Designing a nanobody against a Streptomyces DUF6415 protein

The target is a DUF6415 family natural product biosynthesis protein from Streptomyces, and its sequence here may be just one domain.

Target sequence: MVTVTGSATTHPALAGYVCNDTATVRRALAGLRRSLAAEAVTDQVYSDLNAVLDWHADPTSDQILLITERLRATTVLLIGVVPRLVHPYPTEAMLRLLDVSARHPQPDETLGHVRRLALAVLSVLDLLGDAAP

The site is a largely helical surface that mixes hydrophobic and charged side chains. One stretch runs from Tyr46 through Leu53 into a loop bearing Asp54 and Trp55, and the other runs from Gly112 to Gly129. The binder is a nanobody, numbered sequentially along its chain rather than by an antibody scheme.

Starting nanobody: QVQLVESGGGLVQAGASLRLSCAASGSSPSTVVVSGGWYRQAPGKQRELVAAIKVAGGITNYADSVKGRFTISRDRAKNMVYLQMNSLKPEDTAVYYCNFKGYYDTDRIDSWGQGTQVTVSS

The predicted pose of the binder on its target:
């Protein structure tokens, strides 16, 4: 991790406060990344994705409407957390997600729309890697 | 579009273990995989599901005949799906096929590998 120790002289009594354990730092960073991702990615998000993307899924009209609104809310939360978790920023994936989230489908297109929204959300979740629960 | 390559099959004795691997390649940015799975087909029998894993959330599903002995897992970063097969029985002898289900744009895709032979001798 640290390749340069050219800092000013460290007082001997303070030497014990510098944590150089790469494994401990890595674990702490992983924990912070998971905590940030959890602001947007909950068990409900995965349940919703499965309810519309499972190969044999047959969601009701009420489920489609509810899941659409929850995935739109998730999209808003992802706007806040993705810049802090994914480098470089995934501009194309986020623009696609925002575009789908903003569309209002005709009543006979609601299933196709919620699936496109769910796929766009899933594509962003894939970029979060181990941070996602 | 998505090409699947299985590996890890072979001939083993009853009670042994094998690990099957499935690599997906040739995908495009428009392709979203939603599940991976392993199916098997023994001579004279229909292809049956062995294990599946959903990409979202990692939820797994197993055939009753393999529960407790087989474990499906994935490596999201490498686009890999694995099947760890423990305590193998002669009844597990079959060609094992990797399967990815997903979407290209809005169209469903259902991609299959060529299969890998697993033979378990008594």
């Amino acid at each position: 991790m640290v390749t340069v120790t050219g800092s000013a002289t460290t007082h001997p009594a303070l030497a014990g406060y510098v944590c150089n354990d790469t494994a401990t730092v890595r674990r702490a960073l992983a924990g912070l990344r998971r905590s940030l991702a959890a602001e947007a990615v909950t068990d409900q998000v995965y349940s919703d994705l499965n309810a519309v993307l499972d190969w044999h899924a047959d969601p009701t009209s009420d489920q489609i409407l509810l899941i659409t609104e929850r995935l739109r809310a998730t999209t808003v939360l992802l706007i806040g957390v993705v810049p802090r978790l994914v480098h470089p920023y995934p501009t194309e994936a986020m623009l696609r997600l925002l575009d789908v989230s903003a569309r209002h489908p005709q009543p006979d297109e609601t299933l196709g729309h919620v699936r496109r929204l769910a796929l766009a959300v899933l594509s962003v979740l894939d970029l979060l890697g181990d941070a996602a629960p | 579009q998505v090409q699947l390559v299985e590996s890890g099959g072979g001939l083993v004795q009853a009670g042994a273990s094998l690990r099957l691997s499935c690599a997906a390649s040739g995908s495009s940015p428009s392709t979203v995989v939603v599940s991976g799975g392993w199916y098997r087909q023994a001579p004279g029998k229909q292809r049956e599901l062995v294990a599946a894993i959903k990409v979202a959330g990692g939820i797994t599903n197993y055939a009753d005949s393999v529960k407790g002995r087989f474990t499906i897992s994935r490596d999201r970063a490498k686009n890999m799906v694995y099947l760890q097969m423990n305590s193998l029985k002669p009844e597990d002898t079959a060609v094992y096929y990797c399967n990815f289900k997903g979407y290209y744009d809005t169209d469903r895709i259902d991609s299959w590998g060529q299969g890998t032979q697993v033979t378990v001798s008594s």

All structures and effects on binding described here are computed, not measured. Each round mutates the working design, the best nanobody so far, and is compared with it. Mutations are always in the nanobody.

Round 1. Lys54Gly and Ile59Thr in CDR2 come with Arg108Ser in CDR3. Lys54 forms a salt bridge with target Asp54, Ile59 grazes target Asn50, and Arg108 rests on target Trp55, near the like charge of target Arg115. Predicted binding is essentially unchanged, and the mutations are set aside. Gly54 and Thr59 make no lasting contact, and Ser108 only brushes Trp55. Nanobody Val34 leaves target Leu53, while nanobody Val55 settles against Leu53 and Asp54. That new packing may offset the lost salt bridge.

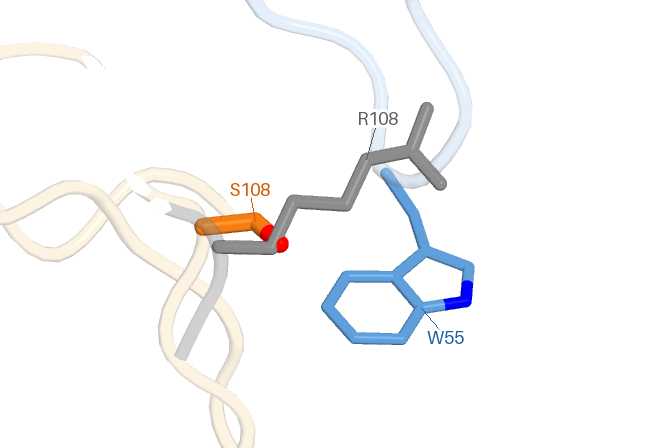
Arg108Ser beside target Trp55, with the old binder overlaid on the new pose, the old side chain gray, the new one orange and the target blue. Here and below, any dashes link polar atoms that lie close in one sampled model; the text follows the consensus of the predictions, so the two can differ.

Round 2. Ile59Leu alone alters the CDR2 residue that lightly touches target Asn50. The prediction shows neither gain nor loss, so Ile59 stays. Leu59 has no persistent contact with the target, suggesting that this position is peripheral.

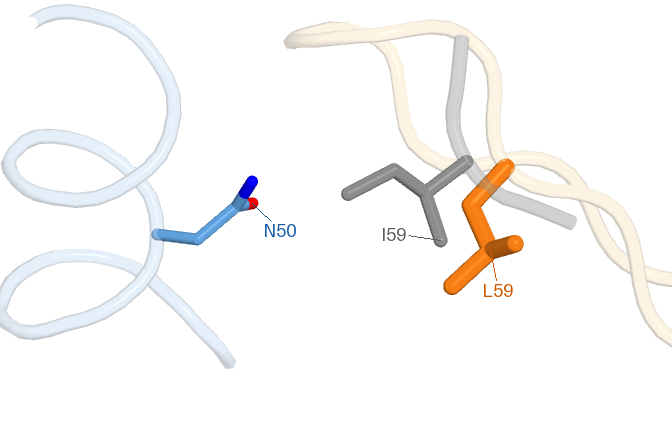
Ile59Leu near target Asn50.

Round 3. Ala56Asn in CDR2 is paired with Lys101Ile in CDR3. Ala56 sits against target Leu49 and Leu122, and Lys101 against target Trp55. The pair is predicted to be neutral and is not kept. The pose shifts, with Asn56 meeting target Tyr46 and Ile101 still on Trp55. Nanobody Val34 and Val55 take over Leu122 and Leu49 respectively, while nanobody Arg108 and Asp110 come off Trp55. The rearrangement seems to trade contacts evenly.

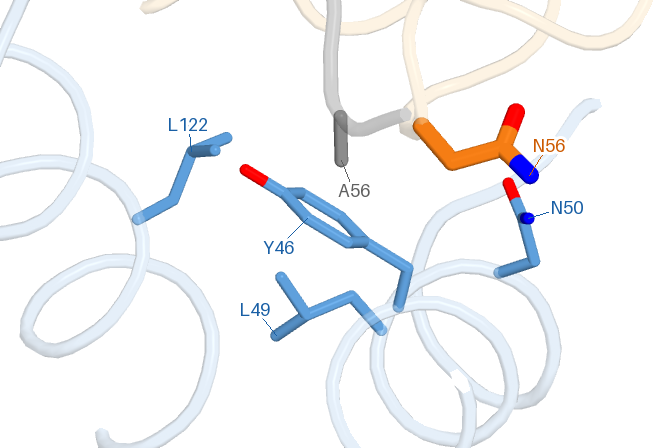
Ala56Asn among target Tyr46, Leu49, Asn50 and Leu122.

Round 4. Ala56Met lengthens the small side chain lying on target Leu49 and Leu122. Predicted binding holds level, and Ala56 remains. Met56 keeps those leucines and also reaches target Asn50 and Leu53. There is evidently room here, but touching more surface need not improve a design.

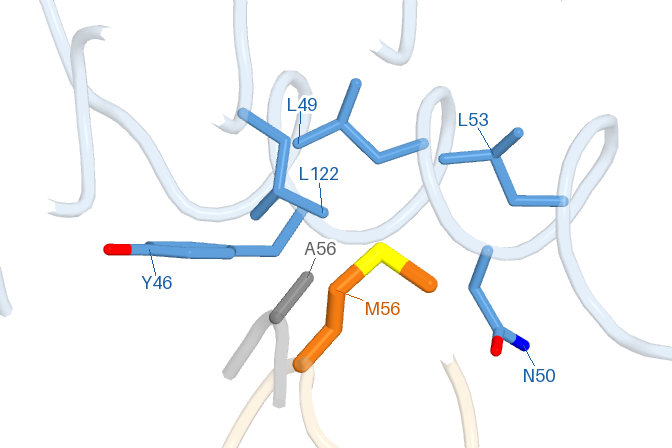
Ala56Met with target Tyr46, Leu49, Asn50, Leu53 and Leu122.

Round 5. Asp110Leu replaces a CDR3 acid that lies against target Trp55. The result is a predicted gain, and this becomes the working design. Leu110 packs against the same tryptophan. Nanobody Val34 moves from target Leu53 to Leu122, while nanobody Val55 takes up Leu53 and makes a backbone hydrogen bond to target Asn50. Since both residues at 110 reach Trp55, the benefit may come from this resettling as much as from leucine's hydrophobicity.

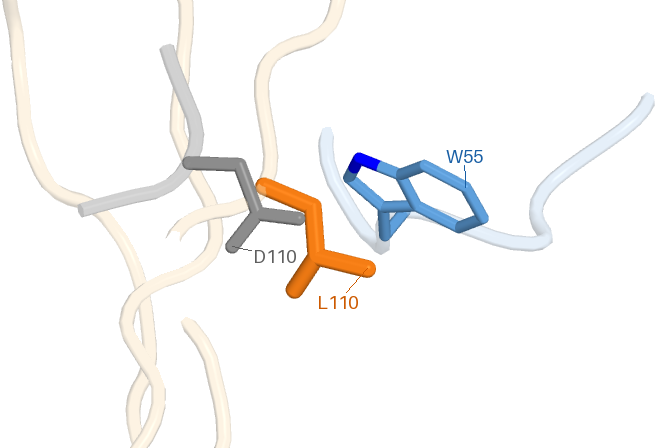
Asp110Leu against target Trp55.

Round 6. Thr106Ile changes a CDR3 residue now nestled against target Gly112, Arg115 and Arg116. It brings a predicted loss and is dropped. Ile106 holds no stable contact, nanobody Val34 loses target Leu122, and nanobody Arg108 loses a hydrogen bond to the backbone of target Ala57. With the loops arranged as they are in this design, the larger side chain may not seat properly.

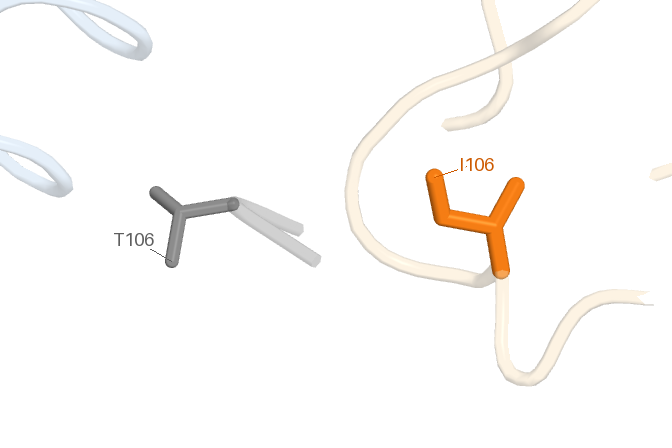
Thr106Ile, with the old binder overlaid on the new pose and no target residue near enough to draw.

Round 7. Gly57Leu adds a side chain in CDR2, where the glycine just skims target Tyr46. A large predicted loss follows, so Gly57 is retained. The variant cannot be placed on the target with confidence. Leucine may crowd the helix, or the loop may need a backbone conformation that glycine adopts more easily.

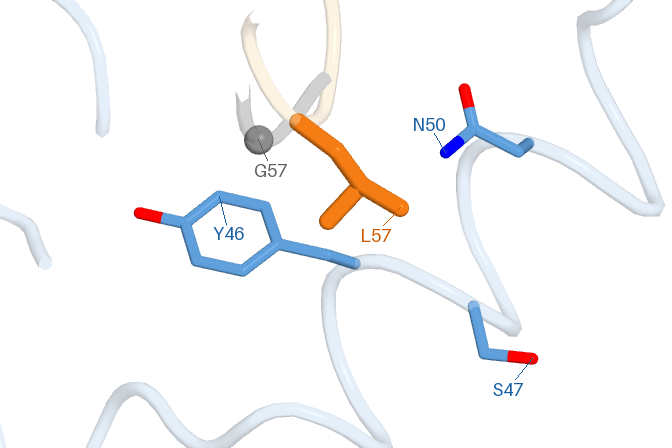
Gly57Leu overlaid on the earlier design's pose, near target Tyr46, Ser47 and Asn50.

Round 8. Tyr103Trp and Arg108His both fall in CDR3. Tyr103 hydrogen-bonds to the backbone of target Leu53 and packs against Leu53, Arg115 and Leu119. Arg108 lies on target Trp55, near Arg115, and hydrogen-bonds to the target backbone at Trp55 and Ala57. Together they give a predicted loss, and neither is kept. Trp103 preserves the tyrosine's contacts, but His108 disengages. Nanobody Ser35 and Asn99 find new contacts on the target's Asp54–Trp55 loop, while nanobody Val32, Val34 and Thr106 lose target Leu119, Leu122 and Arg115 respectively. Losing the arginine's hydrogen bonds could matter, although the larger ring at 103 might also displace its neighbors.

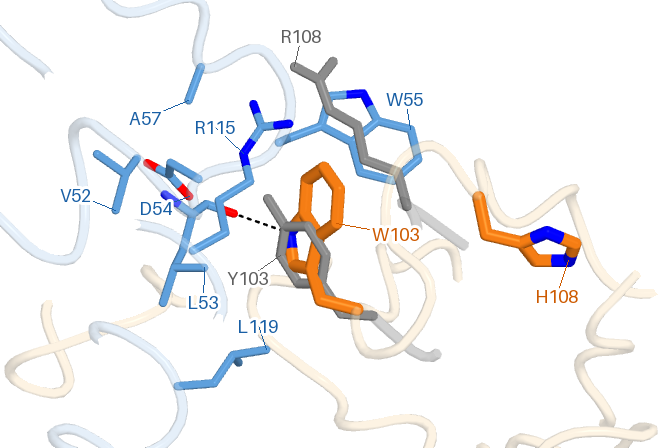
Tyr103Trp and Arg108His with target Leu53, Asp54, Trp55, Ala57, Arg115 and Leu119.

Round 9. Gly57Leu, Thr106Arg and Arg108Ser are combined. Gly57 borders target Tyr46, Thr106 meets target Gly112, Arg115 and Arg116, and Arg108 holds the target's Trp55 loop. The predicted loss is large, and the working design stands. No reliable pose emerges. Gly57Leu did this by itself, so little can be inferred about the other mutations, although arginine at 106 would face like charges.

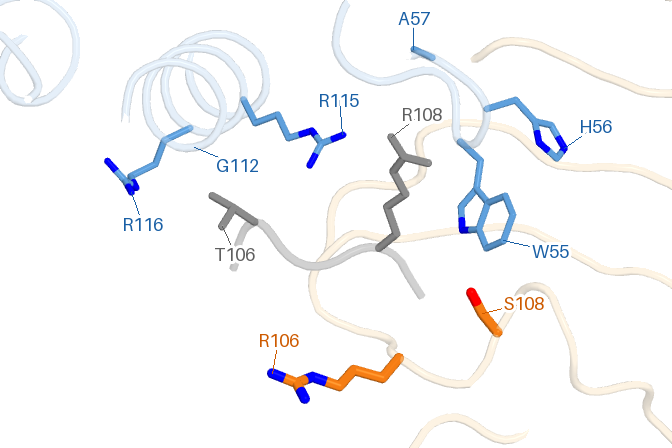
Thr106Arg and Arg108Ser overlaid on the earlier design's pose, near target Trp55, Gly112, Arg115 and Arg116.

Round 10. Val34Tyr puts an aromatic ring in CDR1, where the valine touches target Leu122. This yields a predicted gain and is carried forward alongside Leu110. Tyr34 packs against target Leu53 and Asp54 and hydrogen-bonds to target Asn50. The likely benefit is better coverage of Leu53, helped here by a polar contact at its edge.

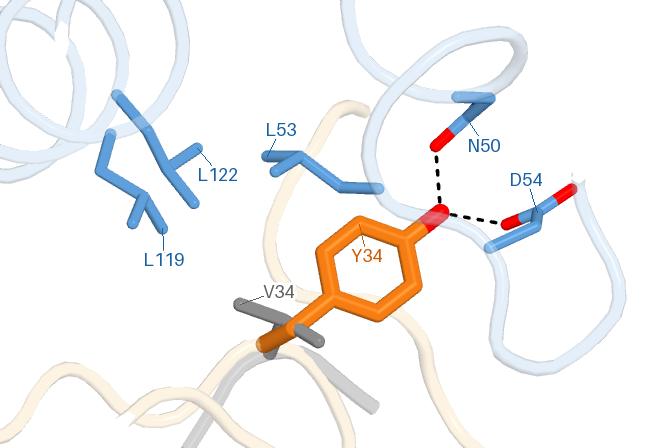
Val34Tyr among target Asn50, Leu53, Asp54, Leu119 and Leu122.

Round 11. Thr106Trp alters the residue now lying against target Gly112 and Arg116. The prediction is a large loss, and Thr106 stays. No dependable pose is found. An indole ring is probably too bulky for a position so close to the helix.

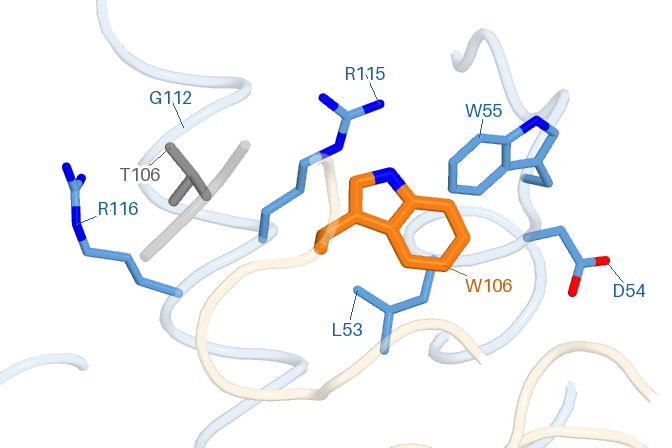
Thr106Trp overlaid on the earlier design's pose, near target Trp55, Gly112, Arg115 and Arg116.

Round 12. Gly102Ser changes a CDR3 glycine in glancing contact with target Trp55. This small addition causes a large predicted loss and is not adopted. Ser102 makes no sustained contact, and nanobody Tyr34 comes away from target Asp54. These contacts hardly explain so large an effect, which may reflect how CDR3 folds beside its present neighbors.

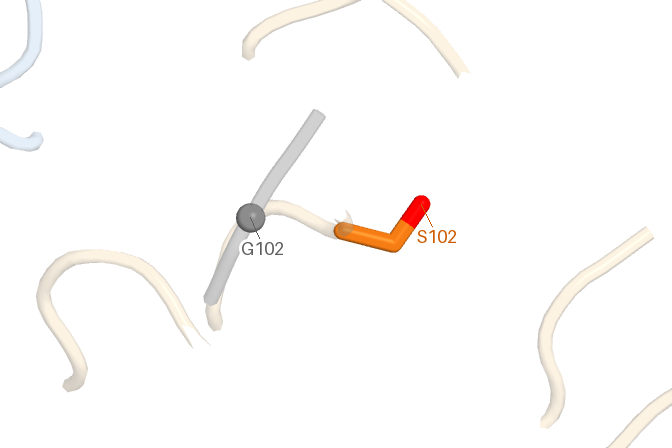
Gly102Ser, with no target residue near enough to draw.

Round 13. Gly102Asn comes with Thr106Gly. Gly102 brushes target Trp55, and Thr106 rests on target Gly112 and Arg116. A predicted loss leaves the working design as it is. Neither new residue stays in touch with the target, and nanobody Tyr34 loses target Leu53 and Asp54. Moving a glycine within CDR3 may reshape the loop, but the two effects cannot be separated.

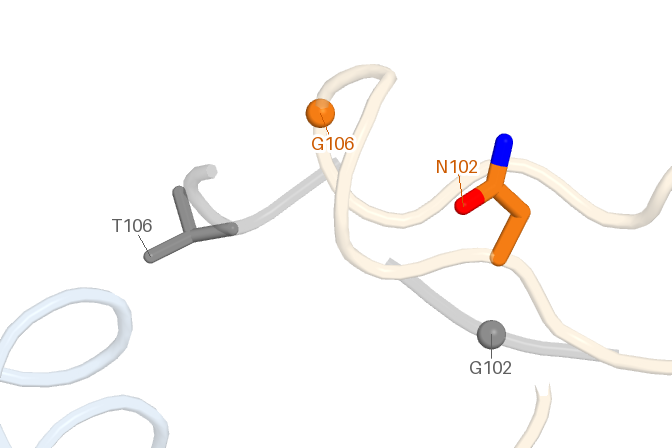
Gly102Asn and Thr106Gly, with the old binder overlaid on the new pose and no target residue near enough to draw.

Round 14. Asp105Gln and Thr106Gln change adjacent CDR3 residues. Asp105 forms a salt bridge with target Arg116, and Thr106 touches that arginine and target Gly112. The pair is discarded after a large predicted loss. The modelled complex is too uncertain to show contacts. Removing the charge that complements Arg116 is a plausible cause, as is the longer side chain at 106.

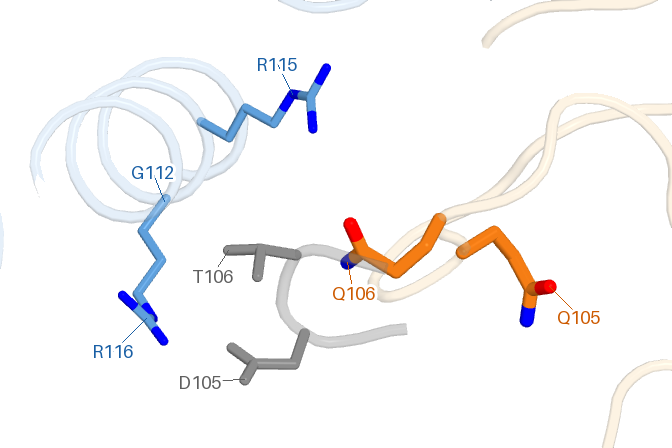
Asp105Gln and Thr106Gln overlaid on the earlier design's pose, near target Gly112, Arg115 and Arg116.

Round 15. Tyr34Ile, Thr106Ile and Leu110Asp are made together, the last restoring the starting residue. Tyr34 contacts target Asn50, Leu53 and Asp54, Thr106 contacts target Gly112 and Arg116, and Leu110 contacts target Trp55. The combination delivers a large predicted gain and becomes the working design. Ile34 packs against Leu53, Ile106 against Arg116, and Asp110 against Trp55. These contacts do not account for the improvement, and no single mutation can be credited. Thr106Ile was a predicted loss in round 6 and leucine at 110 a predicted gain in round 5, so these positions probably depend on their surroundings.

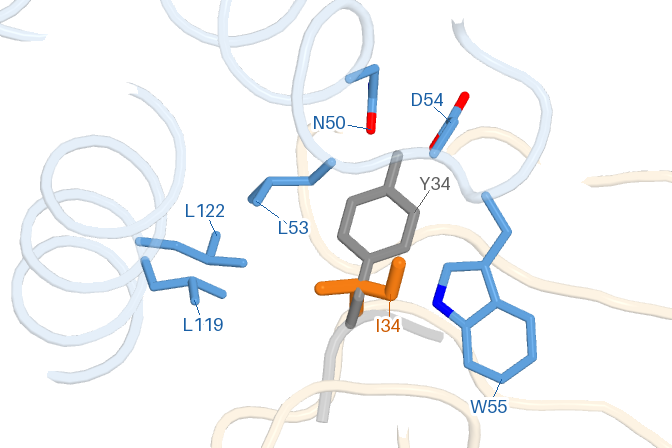
Tyr34Ile among target Asn50, Leu53, Asp54, Trp55, Leu119 and Leu122.

Round 16. Gly36Leu in CDR1 accompanies Gly102Ser in CDR3. Gly36 has no regular contact with the target, and Gly102 grazes target Trp55. The outcome is a predicted gain, and both are kept. Leu36 stays clear of the target, and Ser102 touches Trp55 only lightly. In the nanobody framework, Arg76 leaves target Gly129 and forms a salt bridge with target Asp126. The effect is probably indirect, perhaps through packing within the nanobody. Either Leu36 or the mutations of round 15 could explain why serine is now tolerated.

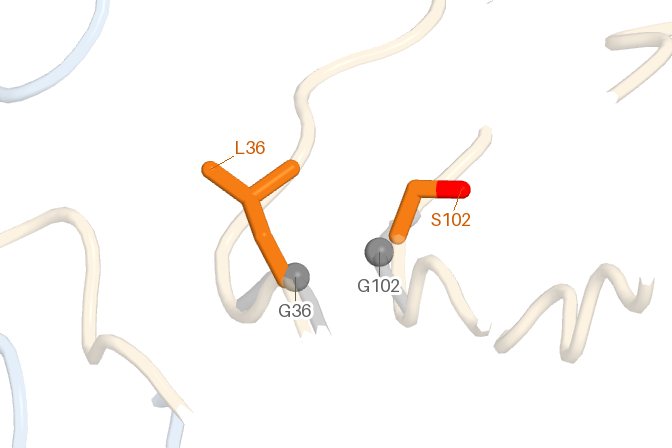
Gly36Leu and Gly102Ser, with no target residue near enough to draw.

The design from round 16 is the best overall, with a confidently modelled interface and a large predicted gain over the start. It differs from the starting nanobody by Val34Ile, Gly36Leu, Gly102Ser and Thr106Ile.

Final nanobody: QVQLVESGGGLVQAGASLRLSCAASGSSPSTVVISLGWYRQAPGKQRELVAAIKVAGGITNYADSVKGRFTISRDRAKNMVYLQMNSLKPEDTAVYYCNFKSYYDIDRIDSWGQGTQVTVSS

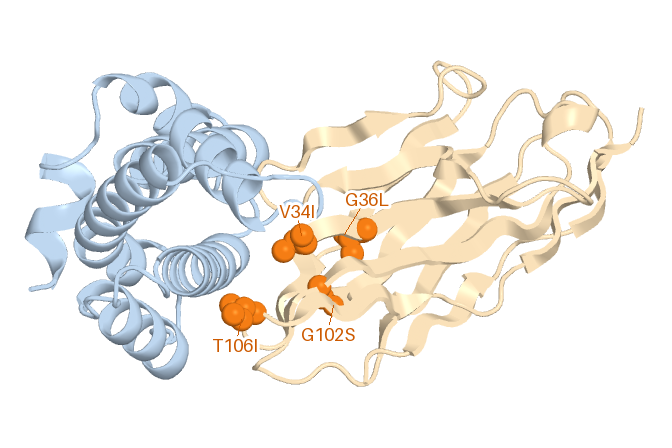
The final complex, with the target pale blue, the nanobody pale orange and the side chains that differ from the start as orange spheres.

The predictions favor a binder that covers the target's leucines with hydrophobic side chains. Nanobody Val32 lies on Leu119, Ile34 on Leu53, Val55 on Leu122 and Ala56 on Leu49, with the Ala56 backbone also hydrogen-bonding to target Asn50. Nanobody Tyr103 spans target Leu53, Trp55 and Leu119 and hydrogen-bonds to the Leu53 backbone. Nanobody Lys101, Arg108 and Asp110 also surround Trp55, so charged side chains can serve there.

Around this core, the favored design matches charges: nanobody Asp105 with target Arg116, nanobody Lys54 with target Asp54, and framework Arg74 and Arg76 with target Asp126. None of these pairs is tested alone, and the Lys54 bridge disappears in round 1 without a net predicted loss.

The predictions favor keeping glycine at nanobody position 57 and a modest, branched residue at 106, either threonine or isoleucine depending on the rest of the design. They argue against leucine at 57, tryptophan at 106, and glutamines at both 105 and 106. The substitutions tried at 56 and 59 offer no advantage. Positions 34, 36, 102, 106 and 110 are best judged in combination, because a mutation predicted to hurt one design can belong to a better one.